Target sequence: MEIRRISHIGVGVRNLGAAKRFFETSFGFKTVEESTGMGLHVAFLAGGATPIELIQDEVPGGTIDKFIEKRGEGIHHLCFEVADIRKAMEELRSCGIRFLDQKPREGAHEALVAFIHPKDSYGVLIELAEYPGKTEAGFDHSCAGSAQRES

Starting binder sequence: HSRRIRKLARKLIDIIEEMLENNNYDEEAVDELYELLSELSNALEEDNEEEISDGLFQKIIQVVFNFDDDDDDHNREILEELKEFLEKQMQ

Predicted structure:
Amino acid sequence: MEIRRISHIGVGVRNLGAAKRFFETSFGFKTVEESTGMGLHVAFLAGGATPIELIQDEVPGGTIDKFIEKRGEGIHHLCFEVADIRKAMEELRSCGIRFLDQKPREGAHEALVAFIHPKDSYGVLIELAEYPGKTEAGFDHSCAGSAQRES
Amino acid sequence: HSRRIRKLARKLIDIIEEMLENNNYDEEAVDELYELLSELSNALEEDNEEEISDGLFQKIIQVVFNFDDDDDDHNREILEELKEFLEKQMQ
Repeated sequence: MEIRRISHIGVGVRNLGAAKRFFETSFGFKTVEESTGMGLHVAFLAGGATPIELIQDEVPGGTIDKFIEKRGEGIHHLCFEVADIRKAMEELRSCGIRFLDQKPREGAHEALVAFIHPKDSYGVLIELAEYPGKTEAGFDHSCAGSAQRES
Repeated sequence: HSRRIRKLARKLIDIIEEMLENNNYDEEAVDELYELLSELSNALEEDNEEEISDGLFQKIIQVVFNFDDDDDDHNREILEELKEFLEKQMQ
């Protein structure tokens, strides 16, 4: 099984606005999407091949705050784009890798997503994503841009 | 909810209560909890309980990713929130 690319890097932060300003002013990132849902505030920042997804809880005490209590602000998860998530899950399961999902679920940008159990991936929370429009002319040609911009 | 869902939820609550009573957050206990949570998630999806399944998924992440071996109060809070979720959503 091979990934197409690293789709994005999720970063847990205490203050989304301040983090956005830091990446924008220090490294020239641009916020290309900002949304709320499922108890989270999320901003996607484009500035290179791989966007950064900044994540903050909508209400104190949520999953990002608990992550930060344990690990500090920082990288929360990596997302790997795959061509066929069901096939990828089947192959990884045959190697003994556990998924937190039984089946892919719908994620951002109409992706199908699934998360690897972090104990099977060196403590890193890894998300797999299959994006819609999977023709060779579509997503493969503009992988980095398409993932960032479909927000 | 189906009988399977109610039995899984009851079994999960019993395990959580035992973990809290004994201050037991070791890897074997967490693995058992995770396996049952995964079974419940699958049962909810089969019964088209998507909102509950999504909420449960968020709790699964907290258990497997946010547990802190050196912070019993932190782990207790996660388990108490999970128990409350199960009691409230599964009745």

The target is a bacterial protein of the glyoxalase/bleomycin resistance protein/dioxygenase superfamily, and the binder is a helical miniprotein of 91 residues. Binder helices 2 and 3 meet a loop around target Leu100 and the nearby Arg105, His117 and Pro118. The end of helix 3, the following loop and helix 4 face the target helix bearing Lys66, Phe67 and Lys70. All structures and binding effects are computed rather than measured, and may be mistaken. Every mutation is in the binder.

## Round 1

Asn42Gln and Gln58Arg alter helix residues that rest on target Gln102 and graze target Thr63, respectively. Asp68Ser alters a loop residue lying against target Lys70. With these in place, the binder is predicted to outperform the starting design, and all three are kept.

Gln42 stays on Gln102, Arg58 brushes target Met38 and Glu150, and Ser68 only skims Lys70. The backbone of binder Phe65 gains a hydrogen bond to target Arg71, which may help, although no single mutation can be credited.

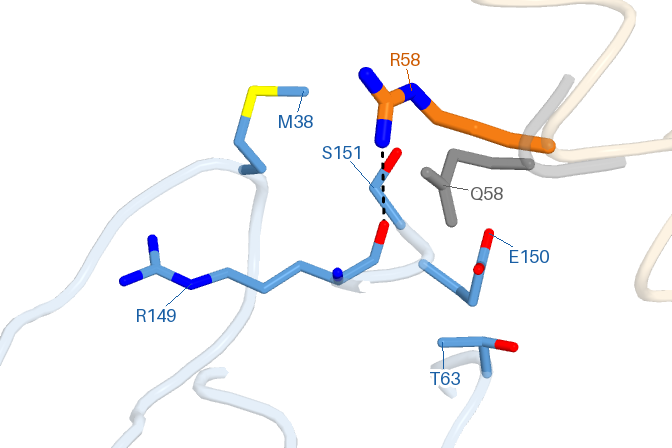
Gln58Arg near target Met38, Thr63 and Glu150, with the old side chain gray, the new one orange and target residues blue. Here and below, any dashes link polar atoms that lie close in one sampled model; the description keeps to bonds found in a majority of the models.

## Round 2

Tyr34Glu replaces a helix 2 ring that lies on target His117 and hydrogen-bonds to the backbone of target Phe99. His74Gly removes a helix 4 side chain that touches target Lys66 and bonds to target Glu69. It would seem that the pair leaves predicted affinity far lower.

The model cannot place this binder reliably. Glutamate lacks tyrosine's reach and flat surface, and glycine tends to weaken helices, so either could be responsible.

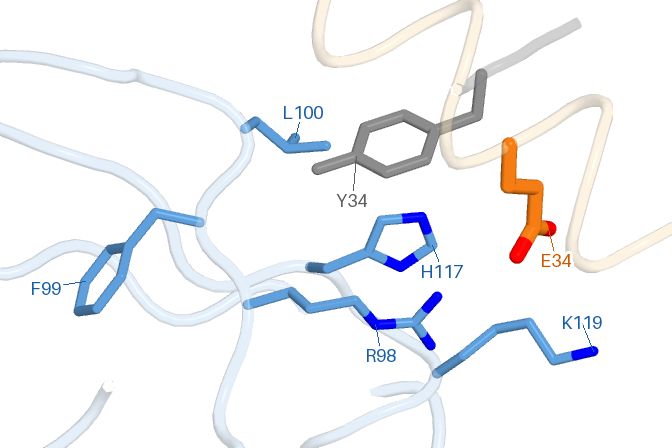
Tyr34Glu beside target Phe99, Leu100 and His117.

## Round 3

Tyr34Glu now accompanies Ser38Ile, one helical turn along, where the serine hydrogen-bonds to target Gln102. Following these mutations, the modelled complex shows severely impaired binding.

Again no dependable binding mode emerges. Tyr34Glu is common to this round and the previous one, making it the likelier cause.

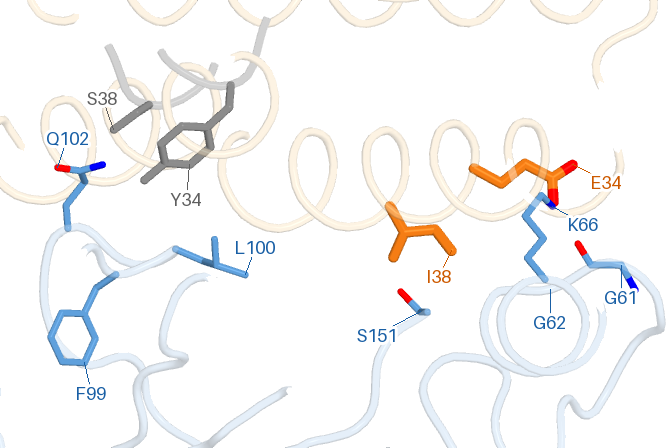
Tyr34Glu and Ser38Ile, laid onto the earlier design's pose, near target Phe99, Leu100 and Gln102.

## Round 4

Gln42Leu alters the contact with target Gln102. Phe65Leu shrinks a helix 3 ring nestled among target Phe67, Arg71, Pro118 and Leu125, while Phe67Asn changes the binder loop residue whose backbone bonds to target Lys70. Assuming the binder acquires all three, the complex is expected to be much less stable.

Its position on the target becomes uncertain. Leucine may underfill the largely hydrophobic pocket that holds Phe65, but that effect is not isolated.

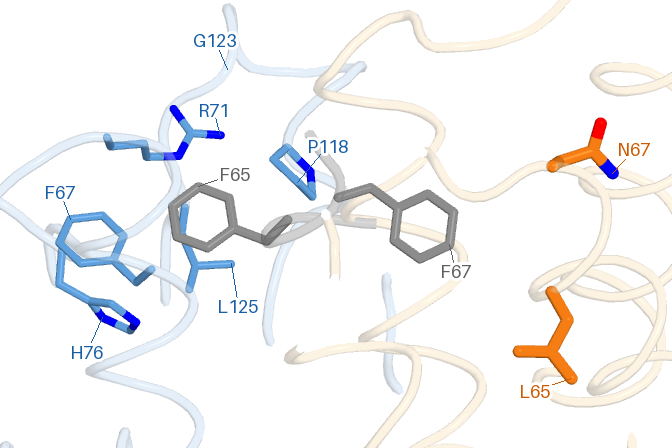
Phe65Leu and Phe67Asn, laid onto the earlier design's pose, near target Phe67, Arg71, Pro118 and Leu125.

## Round 5

Ser38Ile removes the hydroxyl that bonds to target Gln102. Val64Ala trims a helix 3 side chain seated on target Leu100, His117 and Pro118. With both in place, the binder is predicted to underperform the best design so far.

Ile38 lies along target residues 100 to 102, but Ala64 no longer reaches His117. The binder shifts, exchanging salt bridges to target Lys119 for one to target Arg98, and binder Tyr34 loses its hydrogen bond. A gap left by alanine could explain the movement.

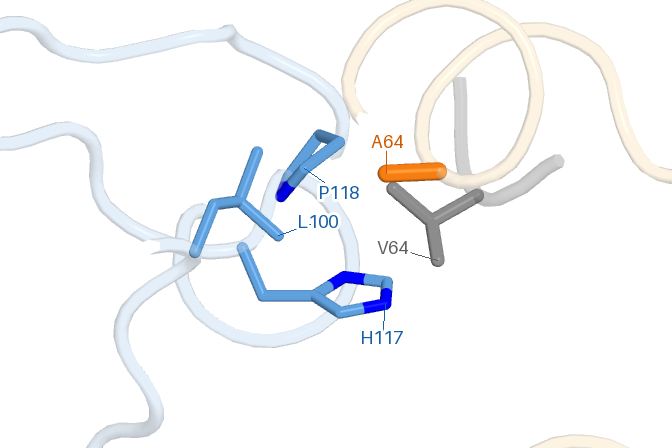
Val64Ala against target Leu100, His117 and Pro118.

## Round 6

Val64Ala returns with Glu50Lys, which reverses the charge of a helix 3 residue that grazes target Lys103. The pair would seem to leave computed affinity much lower.

Lys50 bonds to the backbone of target Glu106 but sits near target Arg105, where the positive charges probably repel. The contact between position 64 and His117 disappears again, as does the Tyr34 hydrogen bond.

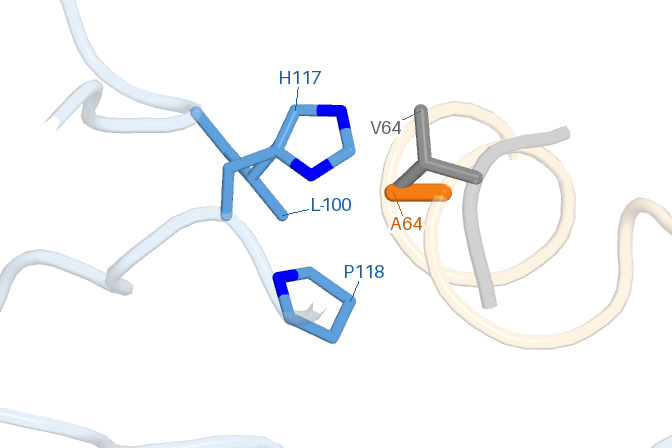
Val64Ala beside target Leu100, His117 and Pro118.

## Round 7

In helix 2, Glu45Leu removes a contact with target Gln102 and a salt bridge to target Lys103. Glu46Asp shortens a residue with no lasting target contact. Following these mutations, the complex shows improved binding in the prediction, and both are carried forward.

Leu45 settles against target Arg105, whose long aliphatic stem can suit a nonpolar neighbor. Binder Ser41 now bonds to Arg105, Ser38 switches from Gln102 to the target Leu100 backbone, and Asp31 trades target Lys119 for Arg98. The benefit may come from this broader rearrangement.

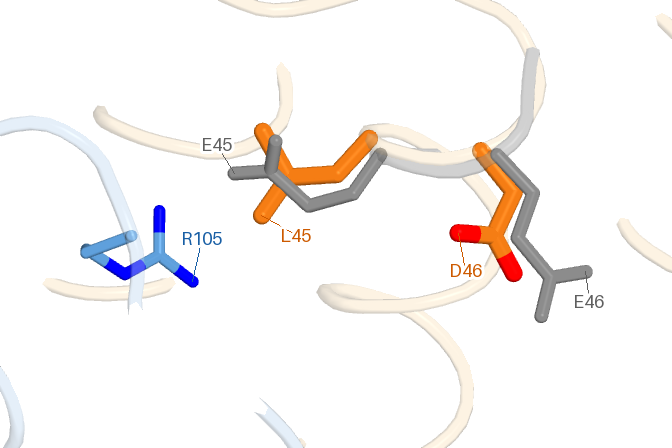
Glu45Leu and Glu46Asp near target Arg105, with the old binder laid onto the new pose.

## Round 8

Ser38Ile now replaces a serine bonded to the backbone of target Leu100. Glu51Arg changes a helix 3 residue that stays clear of the target. Assuming the binder acquires both, the complex is predicted to be more stable, and this variant becomes the best design so far.

Ile38 presses on Leu100, a natural hydrophobic pairing, while Arg51 just reaches target Ser151. The earlier losses with Ser38Ile may therefore reflect its companion mutations or the different background.

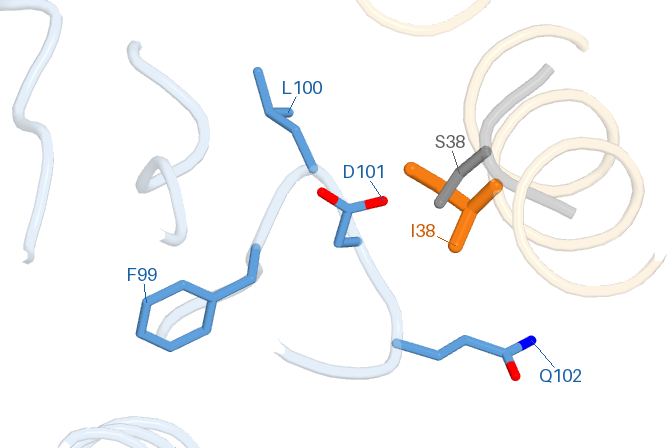
Ser38Ile next to target Leu100, Asp101 and Gln102.

## Round 9

Asp54Asn neutralizes a helix 3 residue that forms salt bridges with target Arg105 and Arg149. Phe67Ile changes the binder loop residue whose backbone bonds to target Lys70. With these in place, the binder roughly matches the best design so far in modelled binding, and neither is adopted.

Asn54 hydrogen-bonds to Arg105 and touches target Met38, perhaps offsetting the lost charge pairing. Ile67 makes no persistent contact, and binder Asn66 and His74 lose some interactions, at little apparent net cost.

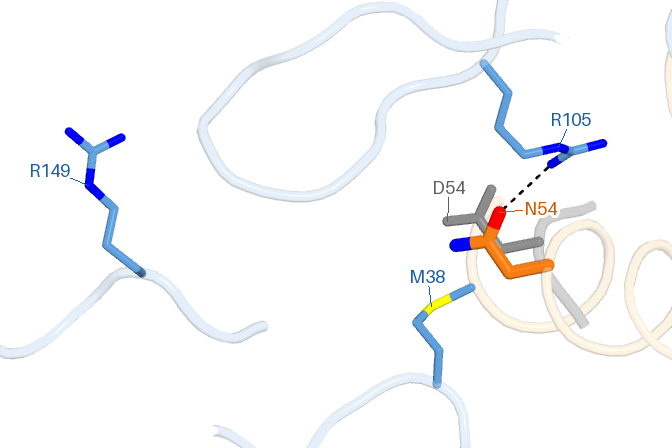
Asp54Asn among target Met38, Arg105 and Arg149.

## Round 10

Glu50Lys and Val64Ala are applied to the updated binder, where Glu50 lies near the like-charged target Glu106 and Val64 still touches target Leu100, His117 and Pro118. It would seem that they leave predicted affinity lower.

Lys50 rests on Glu106, which should be an electrostatic improvement. Ala64 again falls short of His117, making it the more plausible source of the loss.

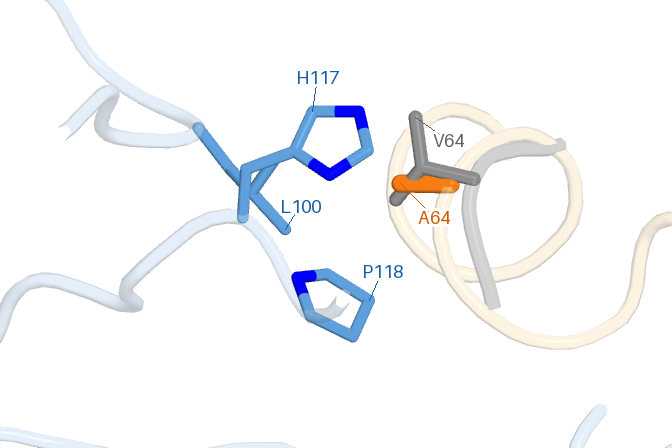
Val64Ala facing target Leu100, His117 and Pro118.

## Round 11

Val64Ala is combined with Asp31Asn, which removes helix 2's salt bridge to target Arg98, and Ile60Leu, which reshapes a helix 3 contact with target Leu100. Following these mutations, computed binding is greatly impaired.

Leu60 keeps its contact, but Asn31 only brushes Arg98 and Ala64 misses His117. Binder Tyr34 loses both its hydrogen bond and its hold on Leu100, suggesting that the whole patch loosens.

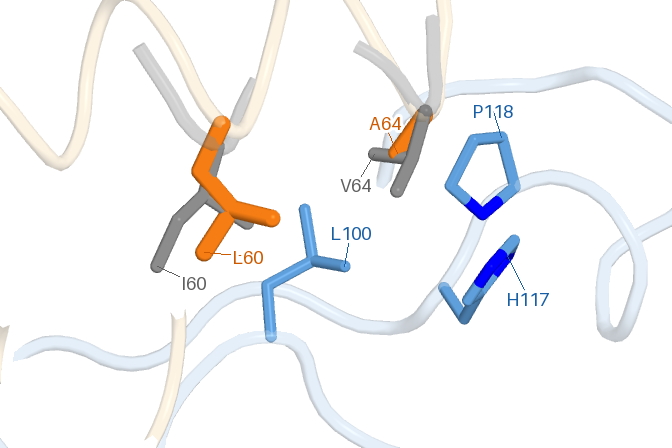
Val64Ala and Ile60Leu near target Leu100, His117 and Pro118.

## Round 12

Ala29Ile in helix 2 and Asn75Leu in helix 4 change residues that make no sustained contact with the target. Assuming the binder acquires them, the complex is expected to be far less stable.

Neither new side chain engages the target, yet Tyr34 loses its hydrogen bond and Leu100 contact, and binder Ser53 lets go of target Arg105. Altered packing between the binder's helices could be the cause, but the contacts do not establish this.

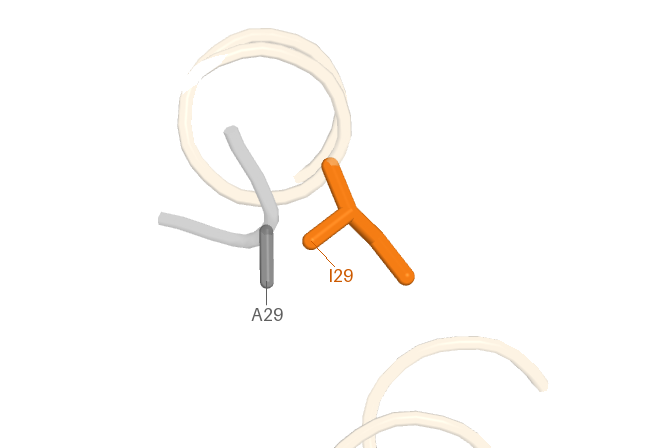
Ala29Ile, with no target residue close enough to be drawn.

## Round 13

Glu50Phe removes the acid near target Glu106. Val64Met lengthens the side chain on target Leu100, His117 and Pro118, and Phe65Tyr adds a hydroxyl to the ring beside target Phe67 and Leu125. With all three in place, the binder is predicted to fall short of the best design so far.

Phe50 finds no partner, and Met64 loses Pro118. Tyr65 stays in the pocket and bonds to the backbone of target His76. A poorer fit by methionine or the cost of burying a hydroxyl may outweigh that bond.

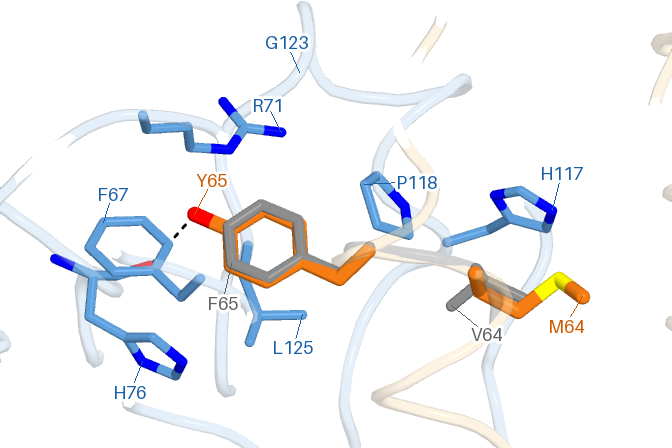
Phe65Tyr and Val64Met among target Phe67, His76, His117, Pro118 and Leu125.

## Round 14

Tyr34Met replaces the ring that now spans target Arg98, Phe99, Leu100 and His117. Ile78Val shortens a helix 4 residue touching target Lys66. The pair would seem to leave modelled affinity lower.

Met34 only grazes Leu100 and His117 and lacks the hydroxyl that bonded to Phe99, while Val78 loses Lys66. Although both could contribute, the result suggests that hydrophobicity alone is not enough at position 34.

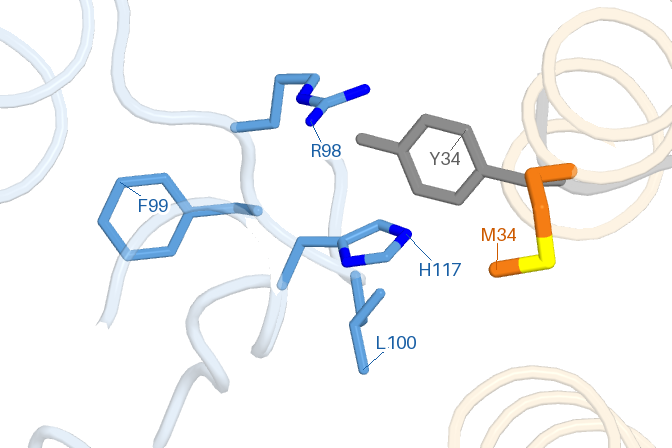
Tyr34Met beside target Arg98, Phe99, Leu100 and His117.

## Round 15

Arg51Lys and Arg58Val replace helix 3 arginines that respectively skim target Ser151 and rest on target Met38. Following these mutations, predicted binding is essentially unchanged, and both arginines stay.

Lys51 is out of contact, while Val58 touches Met38 and target Thr63. Position 58 apparently does not need a charge.

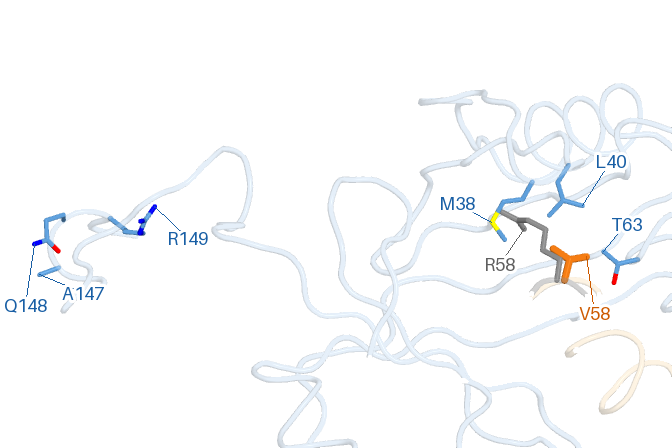
Arg58Val near target Met38, Leu40 and Thr63.

## Round 16

Arg58His alters the contact with target Met38, and Val64Ile enlarges the side chain on target Leu100, His117 and Pro118. Assuming the binder acquires both, the complex is expected to be about as stable as before, and neither is kept.

His58 only brushes Met38, and binder Asp31 loses its bridge to target Arg98. Unlike alanine or methionine, Ile64 preserves all of valine's contacts, probably because it shares the branched shape.

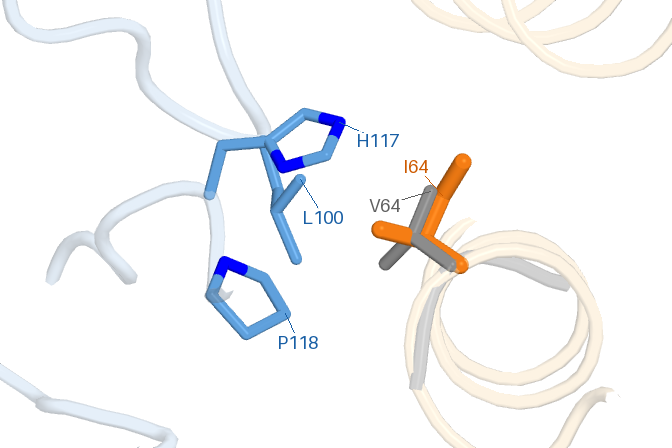
Val64Ile against target Leu100, His117 and Pro118.

## What the predictions favor

The best design overall comes from round 8 and is predicted to bind far better than the start, with a confidently modelled interface. It carries Ser38Ile, Asn42Gln, Glu45Leu, Glu46Asp, Glu51Arg, Gln58Arg and Asp68Ser.

Final binder sequence: HSRRIRKLARKLIDIIEEMLENNNYDEEAVDELYELLIELSQALLDDNEERISDGLFRKIIQVVFNFSDDDDDHNREILEELKEFLEKQMQ

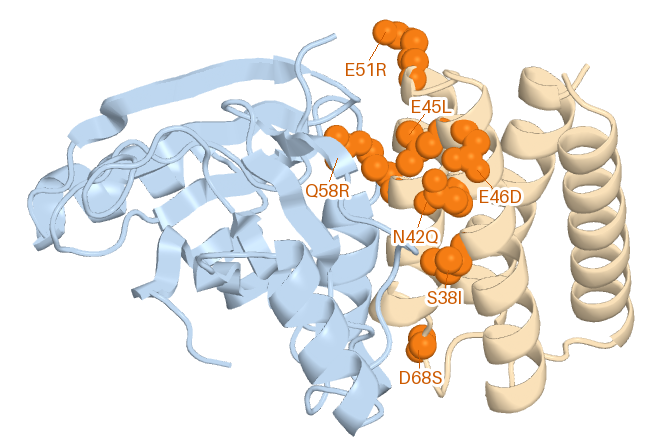
The final complex, with the target pale blue, the binder pale orange and side chains that differ from the start as orange spheres.

Since mutations always come in groups, individual preferences are inferred. The predictions favor hydrophobic cover for target Leu100, supplied by binder Tyr34, Ile38, Phe57, Ile60 and Val64. Position 34 suits tyrosine, which combines a broad ring with a hydrogen bond to the target backbone. Position 64 suits valine or isoleucine, which reach both target His117 and Pro118. Phenylalanine remains the best-supported choice at position 65, in the pocket by target Phe67 and Leu125.

Around this core, acidic or hydrogen-bonding groups complement the target's positive charges: binder Asp31 meets Arg98, Glu27 meets Lys119, Glu81 meets Lys66, and Ser41, Ser53 and Asp54 meet Arg105. Positions 51, 54 and 58 appear to tolerate some variation. The predictions argue against replacing Tyr34, shrinking Val64 or Phe65, and assuming that bulkier residues are harmless at positions that do not touch the target.